Client: How can a small helical binder grip a site on bacterial proline–tRNA ligase where greasy side chains lie among charges of both signs?

The target is: MSLVTEYLERKGVPFEVISHEKAFTSLDEARALGIEADAVVKTLMLDTAAGHALAVIPGDRRLDMRLVEEVTGDKRAHLATEQEIERDLPGIELGSLPPLGGLLKMHAYVDPEVLRHETIVFAAGTQTESVRARSEDVFRDEPITVAKLTKEFEESLA

The starting binder is: DEEVIKYFTKFPLRELVNRLIDFYNDRNPLYAFNMAYKILFAYFKKHGLDEKKAEELYKAYKKFVKSGPSPEDFKKFLKYALKYAN

Structure prediction before any mutation:
């Protein structure tokens, strides 16, 4: 009954709602659900000259801002602040952005590694609810640009 | 945010630090840096941080956070914090 699930129902996207304990990282979400870390989808909000947009990447990756600048054509593109997200998207908990540009009225840039997974998991606007769905079904009618947005990152300090 | 701090401070320090890297990768860098400082301060206060050590942690945070904080500076801050733990 969330905005996210209502949107997906309206679009005829098959999905499963998964309730879980609060997690404050994508990797802890993957651990809590017992799934592969790269099957968790991380959605970040960008601030660009053309307005806000979404960057959608695998949960075990870090957004590469040089690639973002290249893809958007905006050398001043940057991650939106948590204050901007809270102000502009009331009702979406921090760290819980869904990868749904049509719902959020934003264009979405989607890393191809997200689309390589048959099934993905993403936040449903809260820190305790996620959606599991086929990536093909989720993005079929979404306003997206597929482009490389990530590079490998180091796993840990030790 | 008190809830975020409570969540992270329940982990042993080495686990905590690795989770702070994950947190940084999920968030605006400046926000994540600031929260990491608050979390580490709360963690060390819980484990007997004195005023001298508190000042040193703050100085390290300020040293490594700069306009446009980088992953390298964040990792240096975390490595500094690990040296506190023995």

Consultant: It has to cover the greasy patches without burying charges unpaired. Every structure and binding verdict here is a prediction from modelling, with nothing measured. Each round starts from the running best. Substituted residues are the binder's, and their contact partners are the target's.

Client: Round one combines p.Glu3Asp, p.Tyr7Asp and p.Gly48Lys. Glu3 pairs with Lys22, Tyr7 touches Ala23, Phe24 and Asp28, and Gly48 has no steady partner.

Consultant: They are predicted to be tolerated, leaving the starting design in place. Asp3 keeps the salt bridge, and Asp7 still meets Phe24, though near the like-charged Asp28.

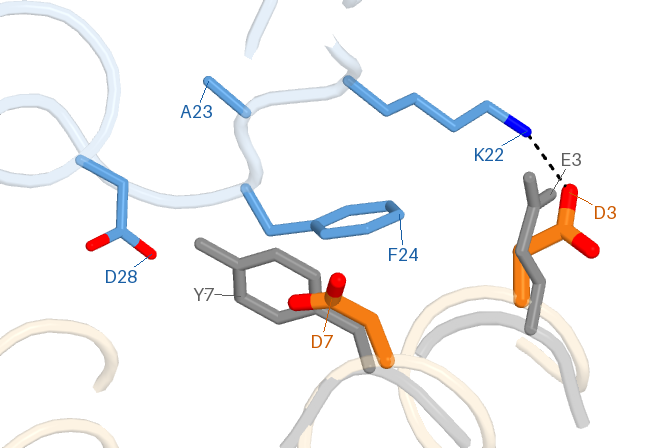
p.Tyr7Asp and p.Glu3Asp near Lys22, Phe24 and Asp28, with old side chains gray, new ones orange and target residues blue. Throughout, dashed lines are the polar contacts of just the one model drawn; a bond that most other predictions lack is treated as absent in the text.

Client: What about p.Asn18Leu and p.Ile21Tyr? Both original residues contact Ser156 and Leu157.

Consultant: The predicted effect is neutral, so neither is kept. Leu18 rests against Leu157 and Tyr21 hydrogen-bonds to Glu154, perhaps offsetting the lost contacts.

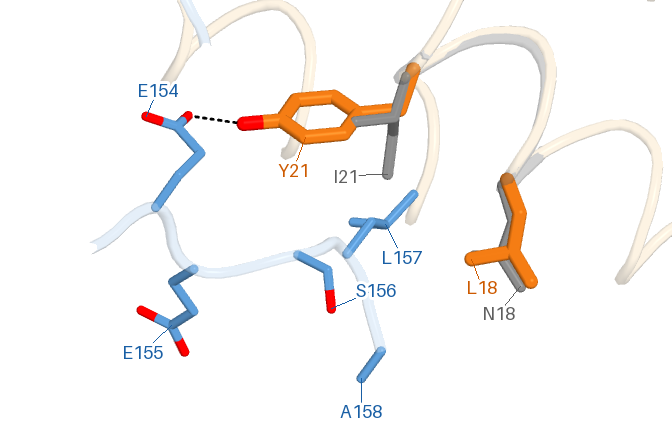
p.Ile21Tyr and p.Asn18Leu beside Glu154, Ser156 and Leu157.

Client: Next come p.Val4Ile and p.Lys79Arg. Val4 lies against Phe24, and Lys79 against Leu157.

Consultant: The pair is predicted to stabilize the complex and joins the running best. The partners are unchanged; larger side chains may cover them better.

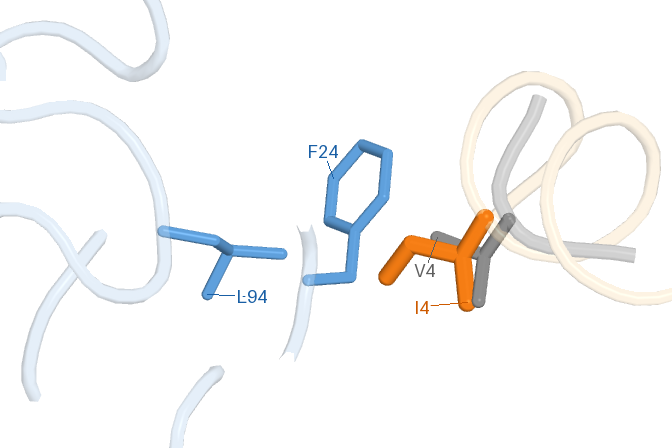
p.Val4Ile with Phe24 and Leu94.

Client: And p.Arg27Lys with p.Lys75Gln? Arg27 hydrogen-bonds to the Phe24 backbone, while Lys75 contacts Glu154, Glu155 and Leu157.

Consultant: These are predicted to be severely damaging and are dropped. Lys27 keeps the hydrogen bond, but Gln75 retains only Leu157. Losing the Glu154 salt bridge may contribute.

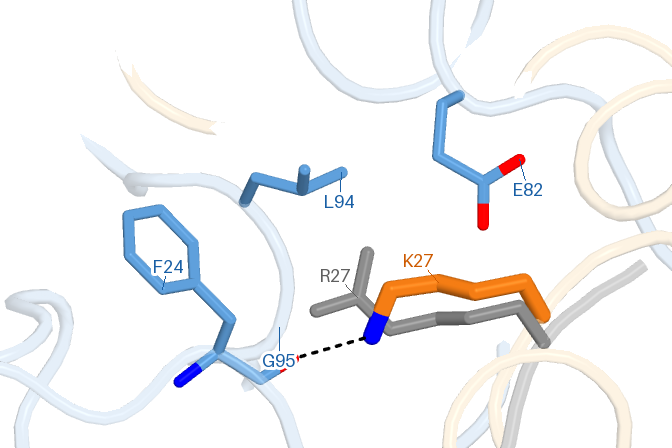
p.Arg27Lys near Phe24, Glu82 and Leu94.

Client: Round five pairs p.Asp22Asn with p.Tyr31Leu. Asp22 touches Thr25 and Leu27, and Tyr31 touches Glu82.

Consultant: They are predicted to destabilize the complex greatly, so both go. No reliable binding arrangement emerges to show why.

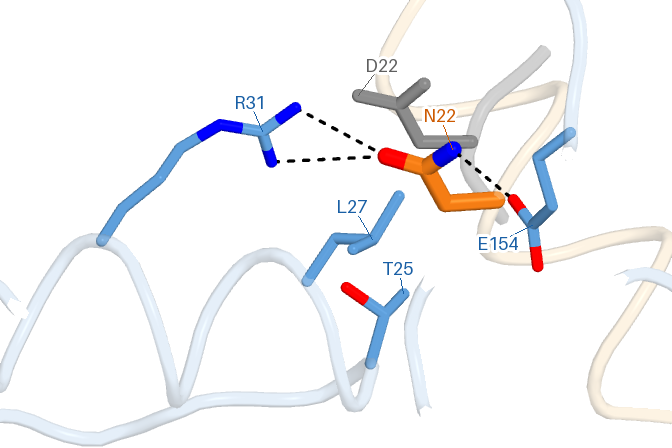
p.Asp22Asn near Thr25, Leu27 and Arg31.

Client: What of p.Glu3Asn and p.Arg19Tyr? Glu3 forms a salt bridge with Lys22, and Arg19 with Asp28.

Consultant: Both are discarded, as the pair is predicted to be highly damaging. The binder's placement becomes uncertain, plausibly because neutral side chains cannot sustain those bridges.

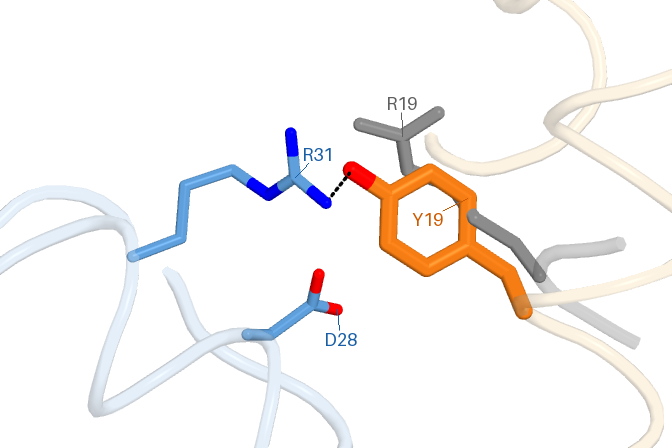
p.Arg19Tyr beside Asp28 and Arg31.

Client: Then come p.Lys6Glu, at a position without steady contacts, and p.Tyr31Phe, where tyrosine meets Glu82.

Consultant: This round is predicted to be tolerated, and the running best stands. Phe31 touches Glu82 and Leu94, suggesting that the hydroxyl is dispensable here.

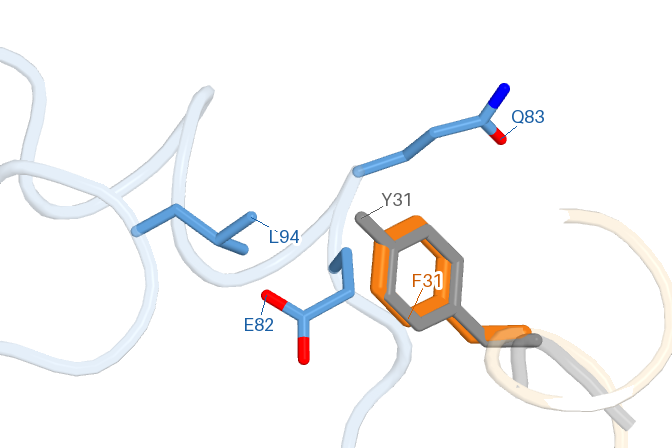
p.Tyr31Phe with Glu82 and Leu94.

Client: How about p.Ile21Val and p.Tyr31Ala? Ile21 spans Glu154 through Leu157, and Tyr31 rests on Glu82.

Consultant: They are predicted to destabilize the complex and are set aside. Val21 reaches only Glu154 and Ser156, and Ala31 has no steady partner, so reduced packing is the likely cost.

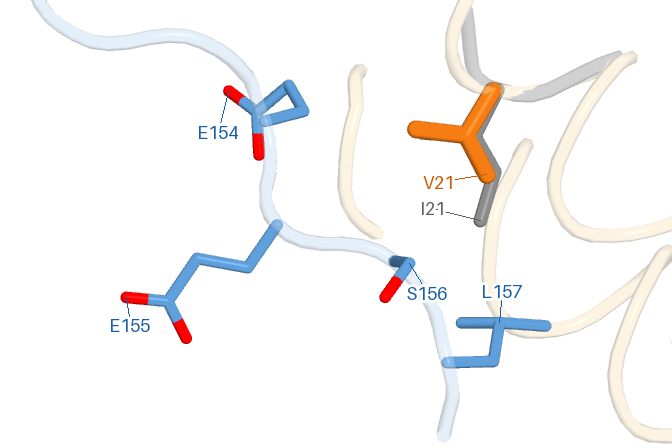
p.Ile21Val alongside Glu154 through Leu157.

Client: Round nine has p.Phe23Asn, p.Arg27Phe and p.Arg79Tyr. The old residues meet Thr25, the Phe24 backbone and Leu157, respectively.

Consultant: The trio is predicted to be very damaging and is rejected. Without a dependable model of the complex, no single substitution can be blamed.

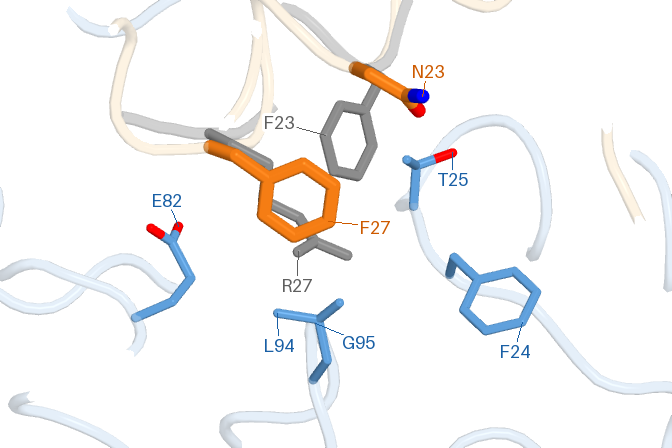
p.Arg27Phe and p.Phe23Asn near Phe24, Thr25 and Leu94.

Client: Consider p.Tyr7Arg with p.Asn25Ser. Tyr7 contacts Ala23, Phe24 and Asp28; Asn25 here contacts Phe153 and Glu154.

Consultant: Together they are predicted to destabilize the complex sharply, and neither stays. The binding geometry is unresolved, though serine may be too short to replace asparagine.

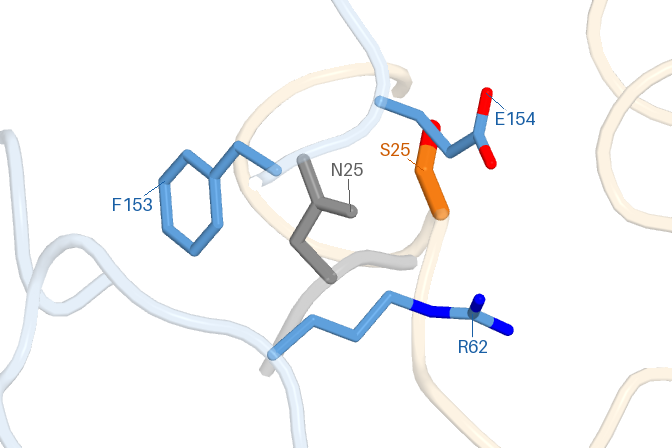
p.Asn25Ser, laid onto the earlier design's pose, near Arg62, Phe153 and Glu154.

Client: What happens with p.Tyr7Asp, p.Tyr31Ile and p.Lys75Glu? Tyr7 meets Phe24 and Asp28, Tyr31 meets Glu82, and Lys75 pairs with Glu154.

Consultant: This set is predicted to be severely damaging, so it goes. No trustworthy arrangement appears. Asp7 is tolerated in round one, which casts suspicion on the lost ring at 31 or repulsion between Glu75 and Glu154.

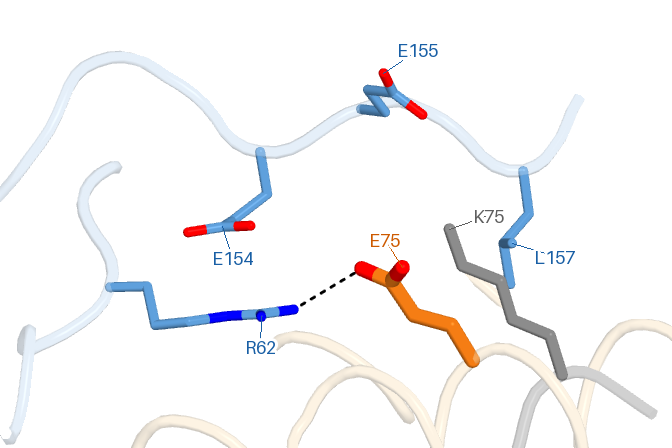
p.Lys75Glu near Glu154, Glu155 and Leu157.

Client: Now take p.Asn18Leu, p.Asp26Leu and p.Pro71Asn. Asn18 contacts Ser156 and Leu157, Asp26 engages Lys42 and the Ser26 backbone, and Pro71 touches Glu154.

Consultant: They are predicted to destabilize the complex heavily and are abandoned. The model cannot place the binder with confidence. Leucine can make neither of Asp26's polar bonds, a plausible but unisolated cause.

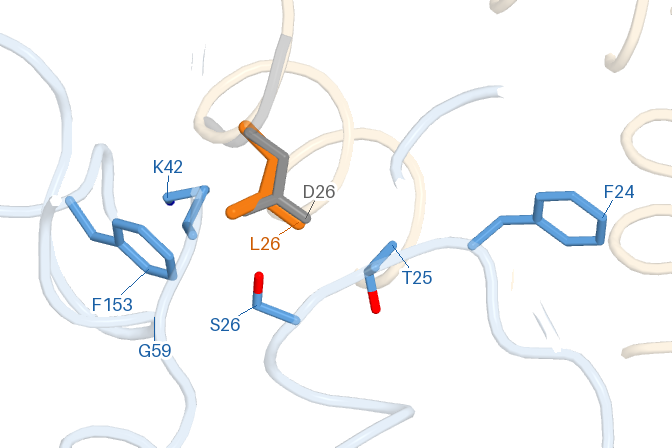
p.Asp26Leu, laid onto the earlier design's pose, near Ser26 and Lys42.

Client: Round thirteen brings p.Phe8Tyr, p.Arg27Tyr and p.Leu49Tyr. Phe8 touches Phe24 and Thr25, Arg27 bonds to the Phe24 backbone, and Leu49 lacks steady contacts.

Consultant: The combination is predicted to be advantageous and becomes the running best. Tyr8 hydrogen-bonds to Asp28. Tyr27 keeps the backbone bond while nestling against Phe24, Glu82, Leu94 and Gly95, and Tyr49 stays unengaged. Rings that both pack and donate hydrogen bonds probably suit this mixed surface, though the credit is shared.

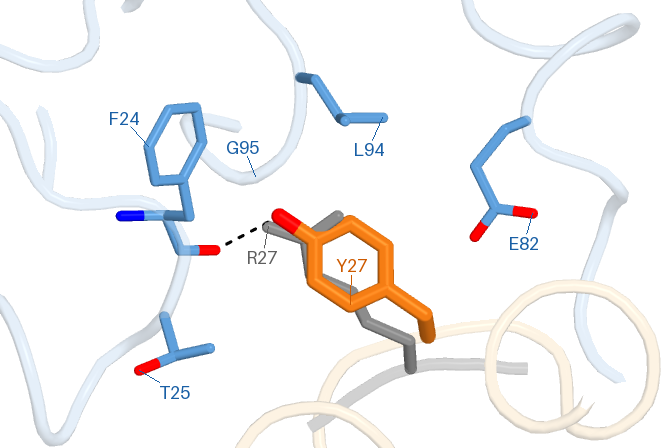
p.Arg27Tyr among Phe24, Glu82, Leu94 and Gly95.

Client: And p.Tyr7Phe with p.Asp22Ser? Tyr7 now touches only Phe24. Asp22 meets Thr25 and Leu27 and pairs with Arg31, close to Asp28.

Consultant: This pair is predicted to stabilize the complex, and both carry forward. Phe7 contacts Phe24 and Asp28, Ser22 hydrogen-bonds to Thr25, and the binder's Glu15 takes over the Arg31 bridge. Relieving repulsion with Asp28 may help.

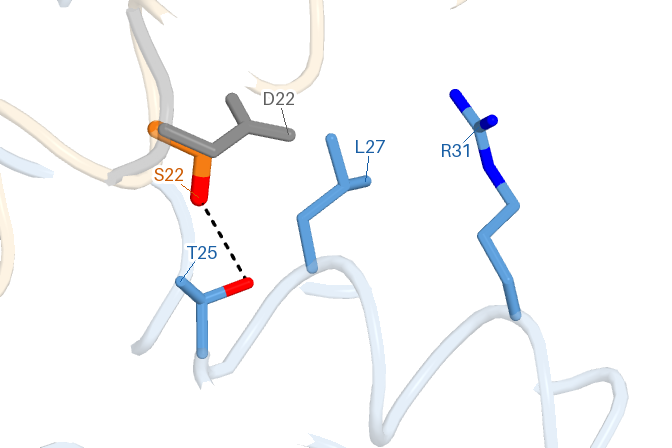
p.Asp22Ser beside Thr25, Leu27 and Arg31.

Client: What about p.Tyr31Gln and p.Lys75Val? Tyr31 lies on Glu82, and Lys75 now only on Leu157.

Consultant: They are predicted to be strongly damaging and are left out. Gln31 gains a hydrogen bond to the Glu82 backbone, but Val75 merely grazes Leu157. The missing ring and shorter reach could both matter.

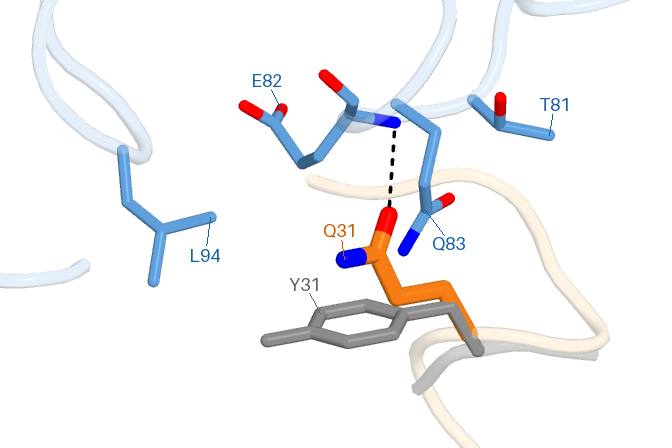
p.Tyr31Gln near Thr81, Glu82 and Leu94.

Client: Next are p.Phe7Leu and p.Asn25Glu. Phe7 covers Phe24 and Asp28, while Asn25 now touches Arg62.

Consultant: The pair is predicted to be damaging, so the running best holds. Glu25 gains a salt bridge with Lys42, but Leu7 loses Asp28, and the binder's Glu3 and Tyr8 leave Phe24. Looser packing may outweigh the bridge.

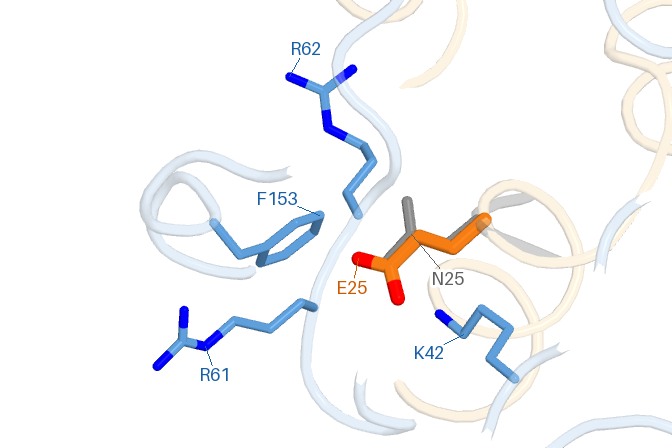
p.Asn25Glu near Lys42 and Arg62.

Client: How do p.Tyr8Phe and p.Ser22Asp fare? Tyr8 hydrogen-bonds to Asp28, and Ser22 to Thr25.

Consultant: These reversions are predicted to destabilize the complex and are not adopted. Both hydrogen bonds vanish, a likely cost, and Asp22 pairs with Arg31 in place of the binder's Glu15.

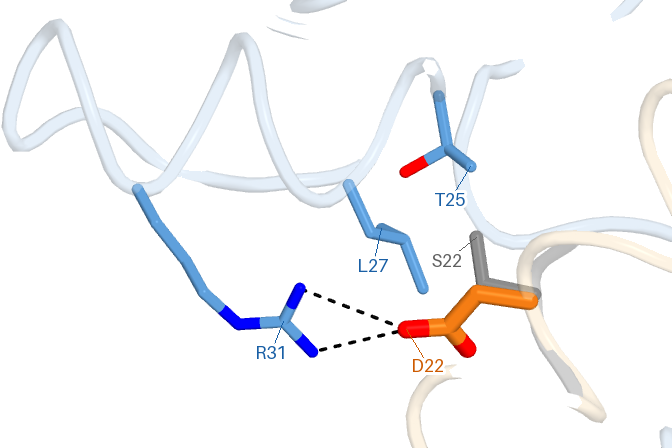
p.Ser22Asp with Thr25, Leu27 and Arg31.

Client: And p.Ser22Asp with p.Tyr31Phe, where serine bonds to Thr25 and tyrosine touches Glu82?

Consultant: That is predicted to be damaging too, and neither is retained. Phe31 adds Leu94, while Asp22 loses the Thr25 hydrogen bond and sits near Asp28. Since Phe31 is tolerated in round seven, aspartate is the likelier cause.

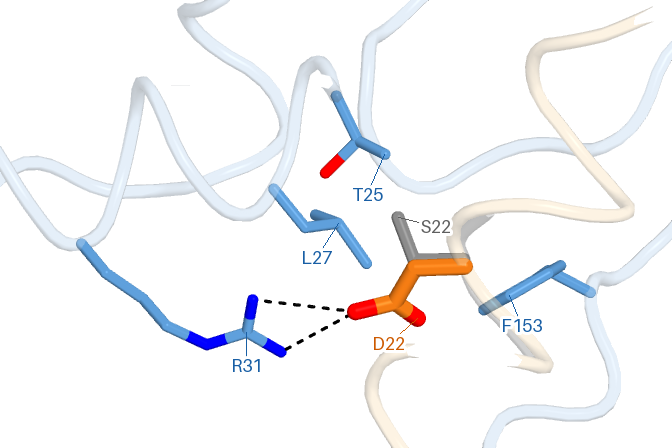
p.Ser22Asp near Thr25, Arg31 and Phe153.

Client: Which design comes out best overall?

Consultant: The one from round fourteen, predicted to bind far better than the start. It carries p.Val4Ile, p.Tyr7Phe, p.Phe8Tyr, p.Asp22Ser, p.Arg27Tyr, p.Leu49Tyr and p.Lys79Arg.

Its sequence is: DEEIIKFYTKFPLRELVNRLISFYNDYNPLYAFNMAYKILFAYFKKHGYDEKKAEELYKAYKKFVKSGPSPEDFKKFLRYALKYAN

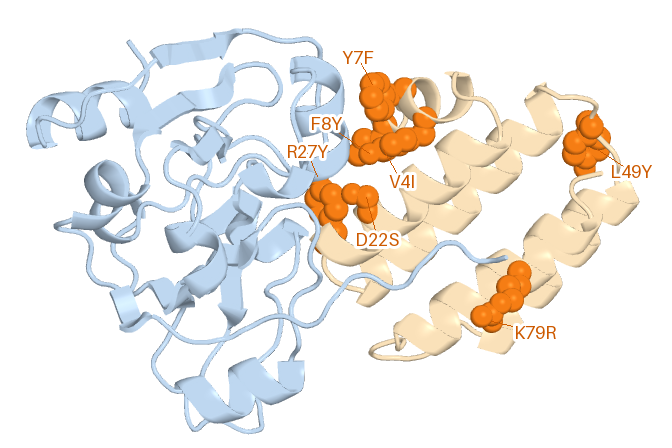
The whole final complex, with the target pale blue, the binder pale orange and side chains that differ from the start as orange spheres.

Client: So what does this target want from a binder?

Consultant: The predictions favor surrounding the target's Phe24 with the binder's Ile4, Phe7, Tyr8 and Tyr27, the tyrosines also supplying hydrogen bonds. They favor a small hydroxyl side chain at binder position 22, an aromatic ring at 31, and long side chains at 75 and 79 against the target's Leu157. The binder's Glu3, Glu15, Arg19 and Asp26 complement the target's Lys22, Arg31, Asp28 and Lys42, respectively.

They argue against aspartate at 22, removing the ring at 31, replacing Lys75 with shorter residues, and neutralizing the charges at 3, 19 or 26. Because the substitutions always come in groups, each of these preferences remains an inference.